The target is acylphosphatase: MKAKYKITVKGSVQGVGYRYFCYRKAKEYSVKGYAKNNFNGNVDLVVEGEKGLLSDFINDLKIGPANAYVNSVSVEELEFNNEFLDFTIS

The starting binder is a 118-residue nanobody: EVQLVESGGGLVQPGGSLRLSCAASGFTFIDYRMSWVRQAPGKGLEWIGRIGSAGRTKYNPSLKSLVTISRDNSKNTLYLQMNSLRAEDTATYYCARNKFLSDELDYWGQGTTVTVSS

In silico complex, binder last:
Amino acid sequence: MKAKYKITVKGSVQGVGYRYFCYRKAKEYSVKGYAKNNFNGNVDLVVEGEKGLLSDFINDLKIGPANAYVNSVSVEELEFNNEFLDFTIS
Amino acid sequence: EVQLVESGGGLVQPGGSLRLSCAASGFTFIDYRMSWVRQAPGKGLEWIGRIGSAGRTKYNPSLKSLVTISRDNSKNTLYLQMNSLRAEDTATYYCARNKFLSDELDYWGQGTTVTVSS
């Protein structure tokens, strides 16, 4: 089943390779969308893919790369609309 | 209604092997991570491990060398392979579903009993 989520990652997650970590995991789980740094220090994502694989993706985001400290990962379900062709970081 | 039905338990000799199965119904199996848990007579629950939709596993470190969890998403079936069984592996073995996006277990089977005895 296809799903779409808005994800907010709080913690020490900028400048530590977190968005590249998201990109690698997105390729691993066939997830499309984006990850971007927010001015408030968060990393924001919008993602689409298979619901079970998105669950695996989100669980890996709770860990992050070695130099990150992930305080919380908030997930909001959105209506799937097949918006994305690939996964980008900005 | 969510149903989880374990099978394959029984009597096995020390050093033997056994494969347990869990038939799942009433939910979209591939969307959920699944866990195995055991309870030895007179003991508390011991988490064995879990498996994600893509087949990635996490195991209790003390049991990692003894068990392999797998799943067949086309058959809605979860498996537990156990090898080199010892008397301390005597327990009731439960299949359980992980709550979506959580390590919490929300539905359990009735269990299947494994007895390791010479």

The site centres on a target helix running through Lys51, Gly52, Ser55, Asp56, Ile58, Asn59 and Asp60, flanked by Tyr29 on another helix and by Tyr5 and Val75 on strands. The binder's CDR1 rests Asp31 against target Lys51, CDR2 makes backbone hydrogen bonds to target Asp56, and CDR3 supplies the hydrophobic pair Phe100 and Leu101. Numbering is sequential along each chain and follows no antibody scheme. Every structure and binding effect here is computed, and none is measured.

What happens when the binder takes R33W and S53A together?

Prediction: The variant comes out far ahead and becomes the parent sequence. Binder Arg33 only grazes target Asp56 and Asn59, whereas Trp33 hydrogen-bonds to Ser55 and Asp56 and lies against Ser55 and Asn59. Binder Ala53 keeps the serine's contacts, and Asp31 gains a hydrogen bond to the backbone of target Met1. A broad ring covering the helix is a plausible cause, though this pair cannot assign the credit.

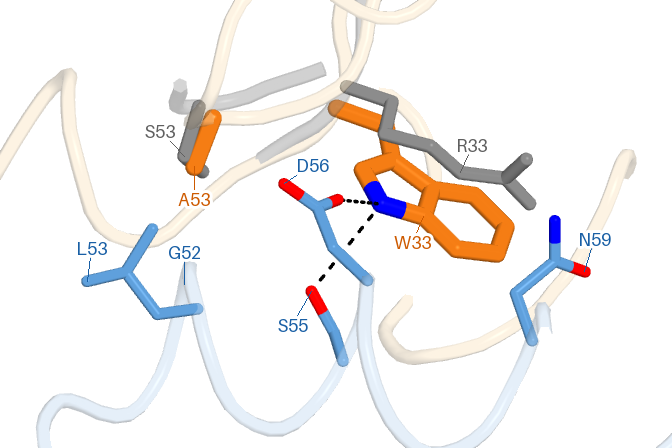
R33W and S53A near target Gly52, Ser55, Asp56 and Asn59, with old side chains gray, new ones orange and target residues blue. Each close-up shows one of several predicted models, with close polar atoms joined by dashes; only those that persist from model to model count as bonds in the text.

How does F100E, an acid in CDR3, fare?

Prediction: It is expected to be a far weaker binder. Phe100 nestles against target Tyr5, Lys51 and Ser55, while glutamate keeps only Lys51, forming a salt bridge. Binder Arg50 gains a hydrogen bond to target Asn59, but Trp33 loses its bond to Ser55. The charge pair apparently cannot replace aromatic packing.

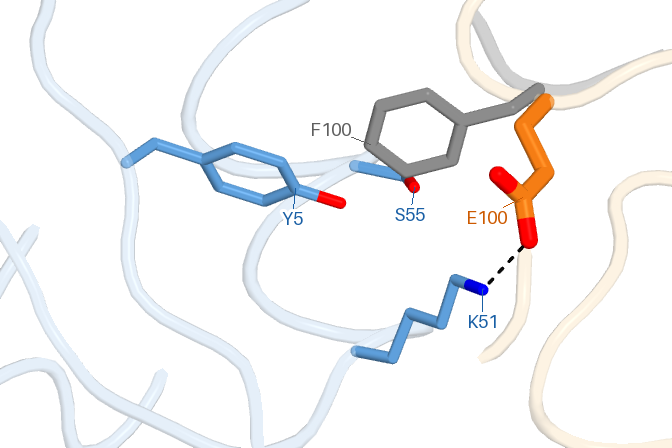
F100E beside target Tyr5, Lys51 and Ser55.

What about W33R combined with A54S?

Prediction: The pair underperforms in silico. Binder Ser54 adds a hydrogen bond to target Asp56, but Arg33 merely brushes the helix that tryptophan grips. The lost ring probably outweighs the added bond.

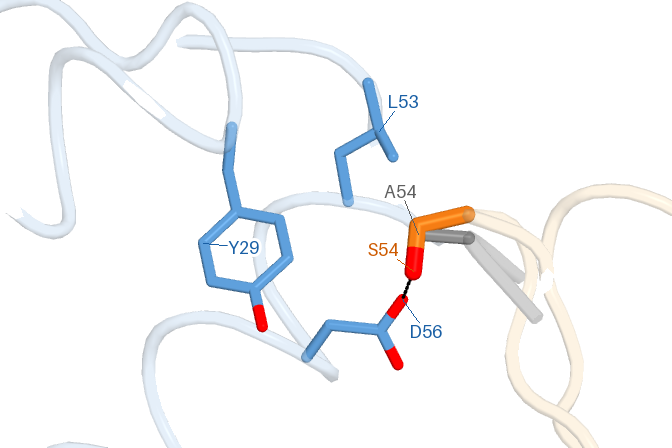
A54S beside target Tyr29, Leu53 and Asp56.

What does a smaller aromatic, W33F, do?

Prediction: It binds worse in the model. Phe33 still lies against target Ser55, Asp56 and Asn59, but it lacks the indole NH and makes no hydrogen bonds. Packing alone seems to do only part of tryptophan's job.

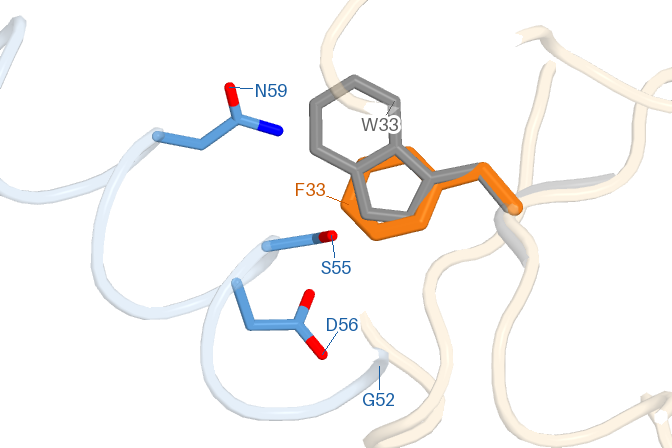
W33F beside target Gly52, Ser55, Asp56 and Asn59.

And an amide in the same place, W33Q?

Prediction: This is a large predicted loss. Gln33 keeps a hydrogen bond to target Ser55 but gives up the one to Asp56 and the packing along the helix. Set beside phenylalanine, it suggests that the ring's surface matters greatly.

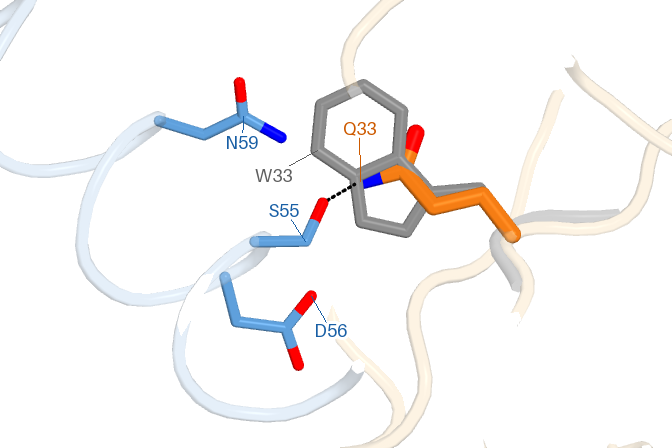
W33Q beside target Ser55, Asp56 and Asn59.

Where does W33S with L101Y land?

Prediction: It comes out behind the parent sequence. Ser33 retains only a hydrogen bond to target Asp56. Tyr101 preserves leucine's packing and adds backbone hydrogen bonds to target Ser55 and Lys62. Meanwhile, binder Ala54 loses its hold on target Tyr29 and Asp56, and Phe100 leaves target Tyr5. Neither mutation can be blamed alone.

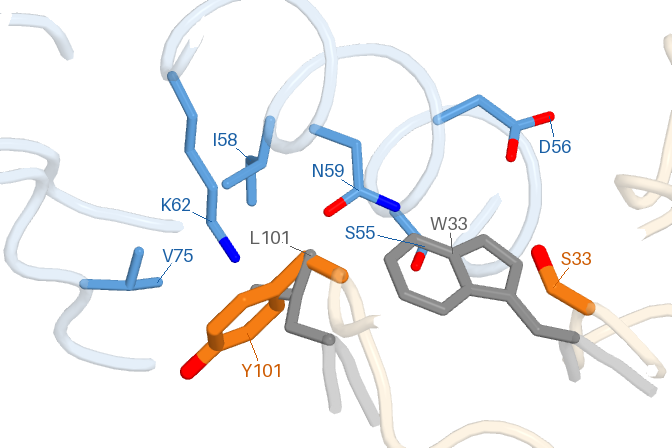
L101Y and W33S among target Ser55, Asp56, Ile58, Asn59, Lys62 and Val75.

Does I30S, in CDR1, make a difference?

Prediction: The variant is predicted to bind better, and Ser30 is carried forward. Both isoleucine and serine sit just within reach of target Gly52, so the contacts do not explain the gain.

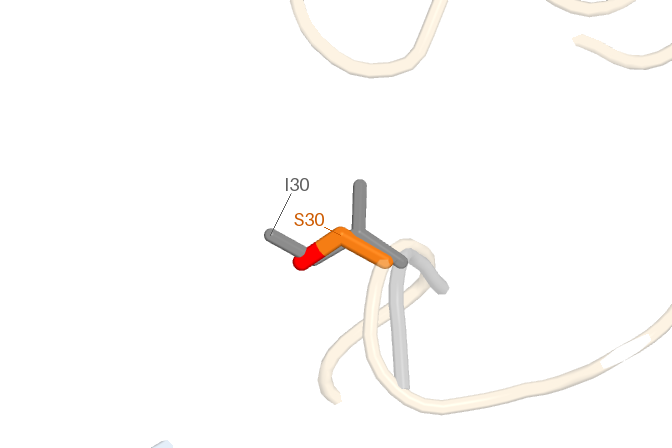
I30S, with no target residue close enough to draw.

What if D31W and R56L swap two charges for hydrophobic groups?

Prediction: The variant falls far behind. In the parent sequence, binder Asp31 touches target Lys51 and bonds to the Met1 backbone, while binder Arg56 forms a salt bridge with target Glu28 and a hydrogen bond to Tyr29. The variant cannot be placed reliably, so the loss of these polar anchors is only a likely explanation.

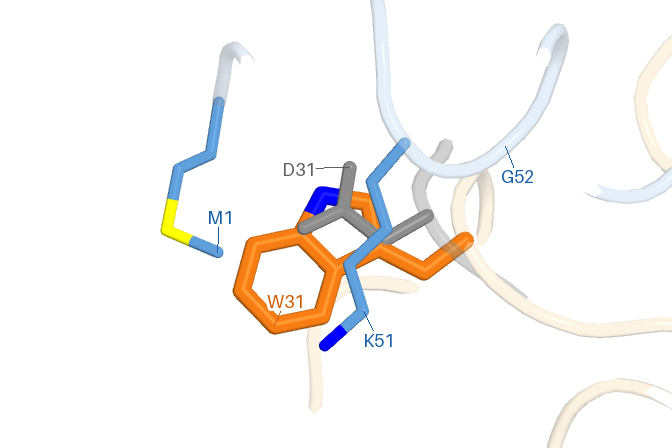
D31W beside target Met1, Lys51 and Gly52.

How do G52K and F100E behave together?

Prediction: Far weaker binding is expected. Binder Gly52 lies at the fringe of target Asp56, but the modelled complex is too uncertain to say what lysine does there. F100E is already costly alone, so this tells us little about position 52.

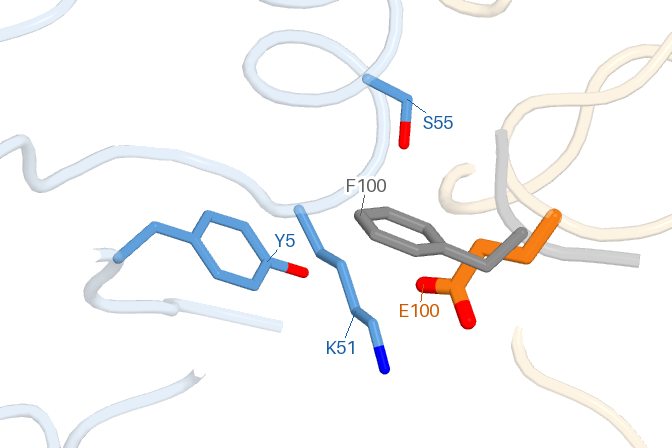
F100E with target Tyr5, Lys51 and Ser55.

What follows from G52Y on its own?

Prediction: It outperforms in silico, and Tyr52 joins the parent sequence. The new CDR2 ring only skims target Asp56 and Asn59, while binder Leu101 regains contact with target Val75. The benefit may be indirect, since such light contacts hardly account for it.

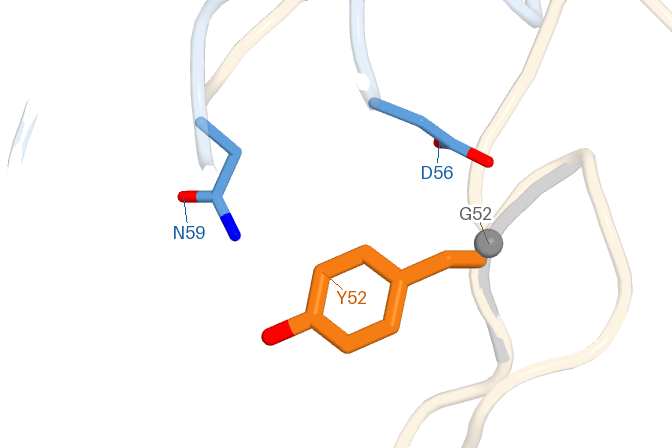
G52Y beside target Asp56 and Asn59.

Suppose D31R and Y32E rearrange the charges of CDR1: what then?

Prediction: The result is a large predicted loss. Arg31 removes an acid from the vicinity of target Glu50 and rests against Met1, but lacks aspartate's hydrogen bond there and its contact with Lys51. Glu32 finds no lasting partner, and Leu101 slips off target Val75. Any relief of repulsion seems too small to compensate.

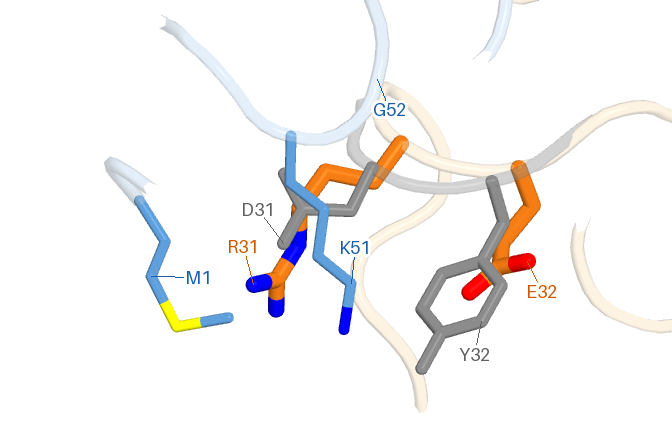
D31R and Y32E near target Met1, Lys51 and Gly52.

How does A54D, in CDR2, compare?

Prediction: It is predicted to bind far worse. Binder Ala54 sits against target Tyr29, with its backbone bonded to Asp56. No dependable arrangement emerges for the variant, but a carboxylate so near target Asp56 would plausibly be repelled.

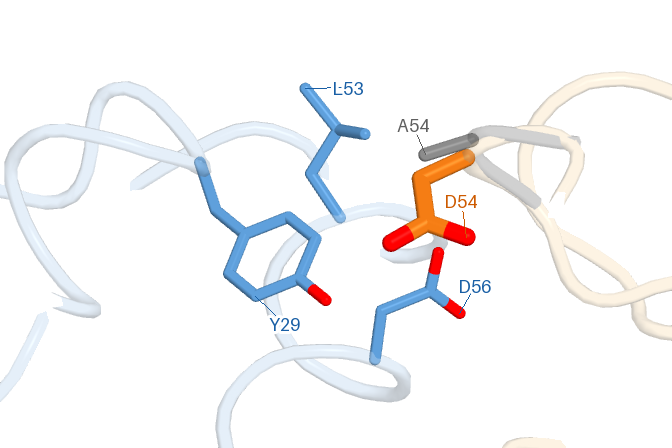
A54D laid onto the earlier design's pose, beside target Tyr29, Leu53 and Asp56.

What do W33R and A54S do now that the binder carries Ser30 and Tyr52?

Prediction: They come out far behind. Arg33 hydrogen-bonds to target Ser55, Ser54 adds a bond to target Asp56, and binder Tyr52 settles against that same aspartate. Tryptophan's packing is gone, however, and the new contacts apparently do not make up for it.

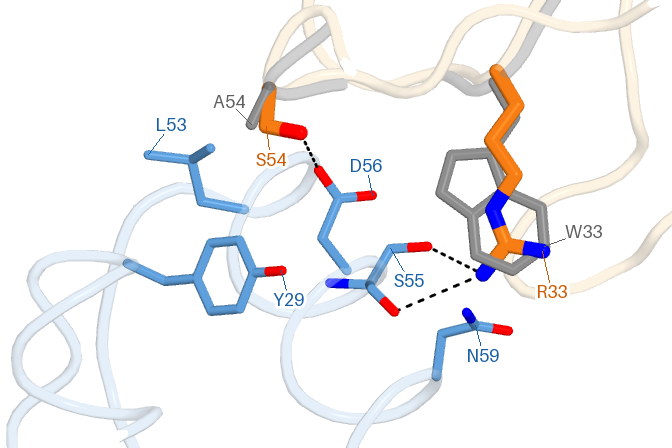
W33R and A54S near target Tyr29, Ser55, Asp56 and Asn59.

What is the effect of Y52N?

Prediction: The variant underperforms by a wide margin. Binder Asn52 makes closer contact with target Asp56 than tyrosine does. Yet Trp33 loses its packing against target Ser55, and Leu101 trades target Val75 for Asn59. Position 52 may act through the way its neighbours sit.

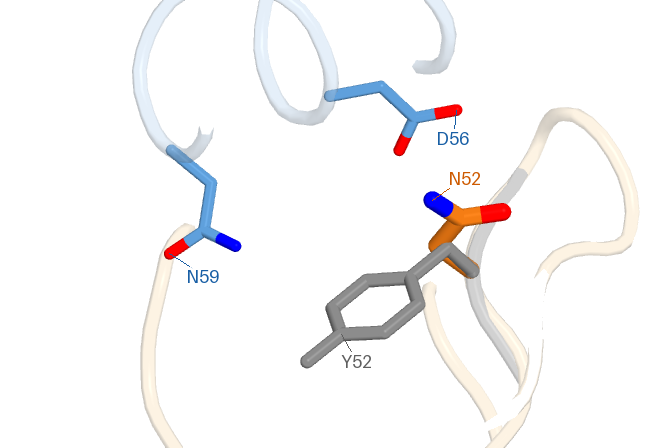
Y52N beside target Asp56 and Asn59.

And A54S by itself?

Prediction: It comes out about level, and the parent sequence keeps Ala54. Serine preserves alanine's contacts and adds a hydrogen bond to target Asp56, while Leu101 loses target Val75. This points to W33R as the costly half of the earlier pairs.

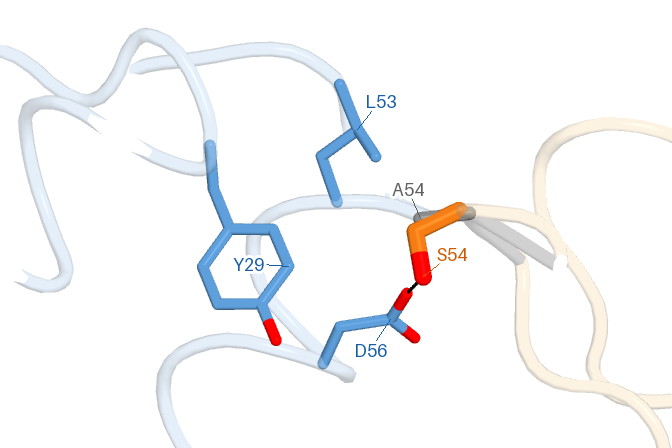
A54S with target Tyr29, Leu53 and Asp56.

How does the binder respond to Y32Q?

Prediction: Expected binding is essentially unchanged, and Tyr32 stays. Tyrosine only grazes target Lys51, and glutamine has no stable contact. Binder Asp31 gains a bond to the backbone of target Gly52, while Ala54 and Leu101 lose target Tyr29 and Val75, respectively. Position 32 appears to contribute little directly.

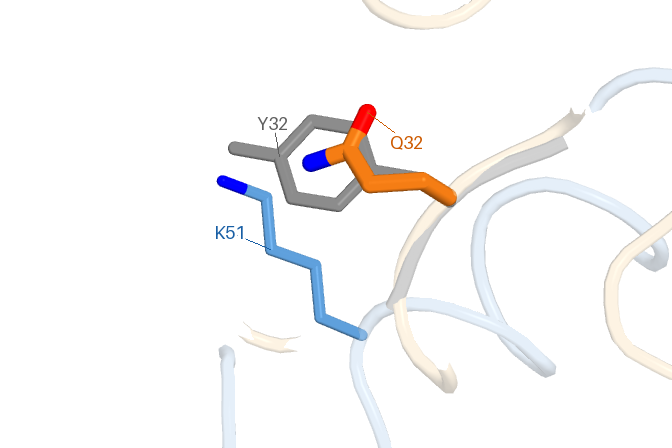
Y32Q beside target Lys51.

What does W33Y, a ring with a hydroxyl, bring?

Prediction: It brings a large predicted loss. Tyr33 hydrogen-bonds to target Ser55, Asp56 and Asn59, but no longer packs against Asn59, and binder Ala54 parts from target Tyr29. Polar groups must shed water to bond, so richer hydrogen bonding may not repay a poorer fit.

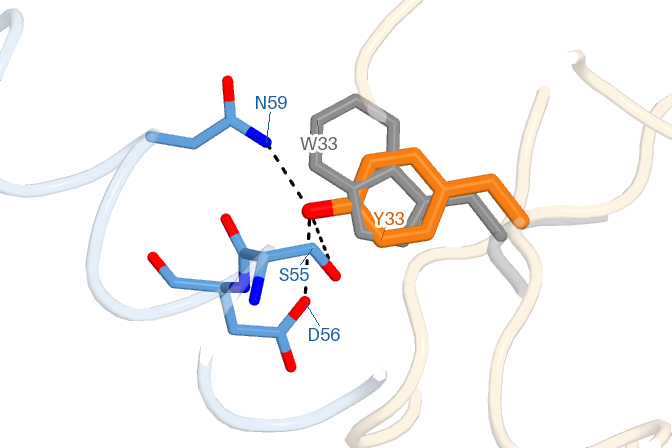
W33Y beside target Ser55, Asp56 and Asn59.

How does the imidazole of W33H do?

Prediction: It is expected to be a much weaker binder. His33 hydrogen-bonds to target Ser55 and Asn59 without tryptophan's packing, and binder Ala53 loses its backbone bond to target Asp56. The small polar ring probably covers too little of the helix.

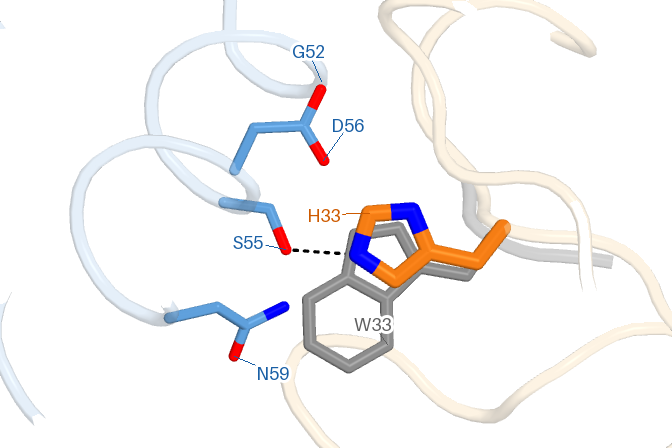
W33H beside target Gly52, Ser55, Asp56 and Asn59.

The best design overall carries I30S, R33W, G52Y and S53A, and is predicted to bind far better than the start, with a confidently modelled interface: EVQLVESGGGLVQPGGSLRLSCAASGFTFSDYWMSWVRQAPGKGLEWIGRIYAAGRTKYNPSLKSLVTISRDNSKNTLYLQMNSLRAEDTATYYCARNKFLSDELDYWGQGTTVTVSS

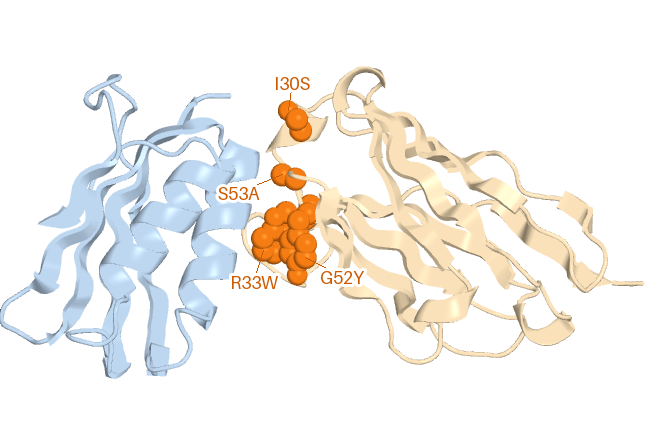
The whole final complex, with the target pale blue, the binder pale orange and side chains that differ from the start as orange spheres.

What, then, does this target want from a binder? The predictions favor tryptophan at binder position 33, where it combines broad packing with hydrogen bonds across target Ser55, Asp56 and Asn59. They favor Phe100 against target Tyr5 and Lys51, with Leu101 alongside on target Ile58 and Val75. In CDR2, small neutral residues at 53 and 54 present their backbone to target Asp56. Binder Asp31 bonds to target Met1, and binder Arg56 reaches target Tyr29 and Asp60 in the final model, though neither is tested alone. Serine at binder position 30 and tyrosine at 52 are also favored, despite little direct contact.

The predictions disfavor acids at binder positions 54 and 100, asparagine at 52, and hydrophobic replacement of Asp31 and Arg56 together. Above all, they disfavor giving up aromatic packing at 33 or 100 for a hydrogen bond or a salt bridge.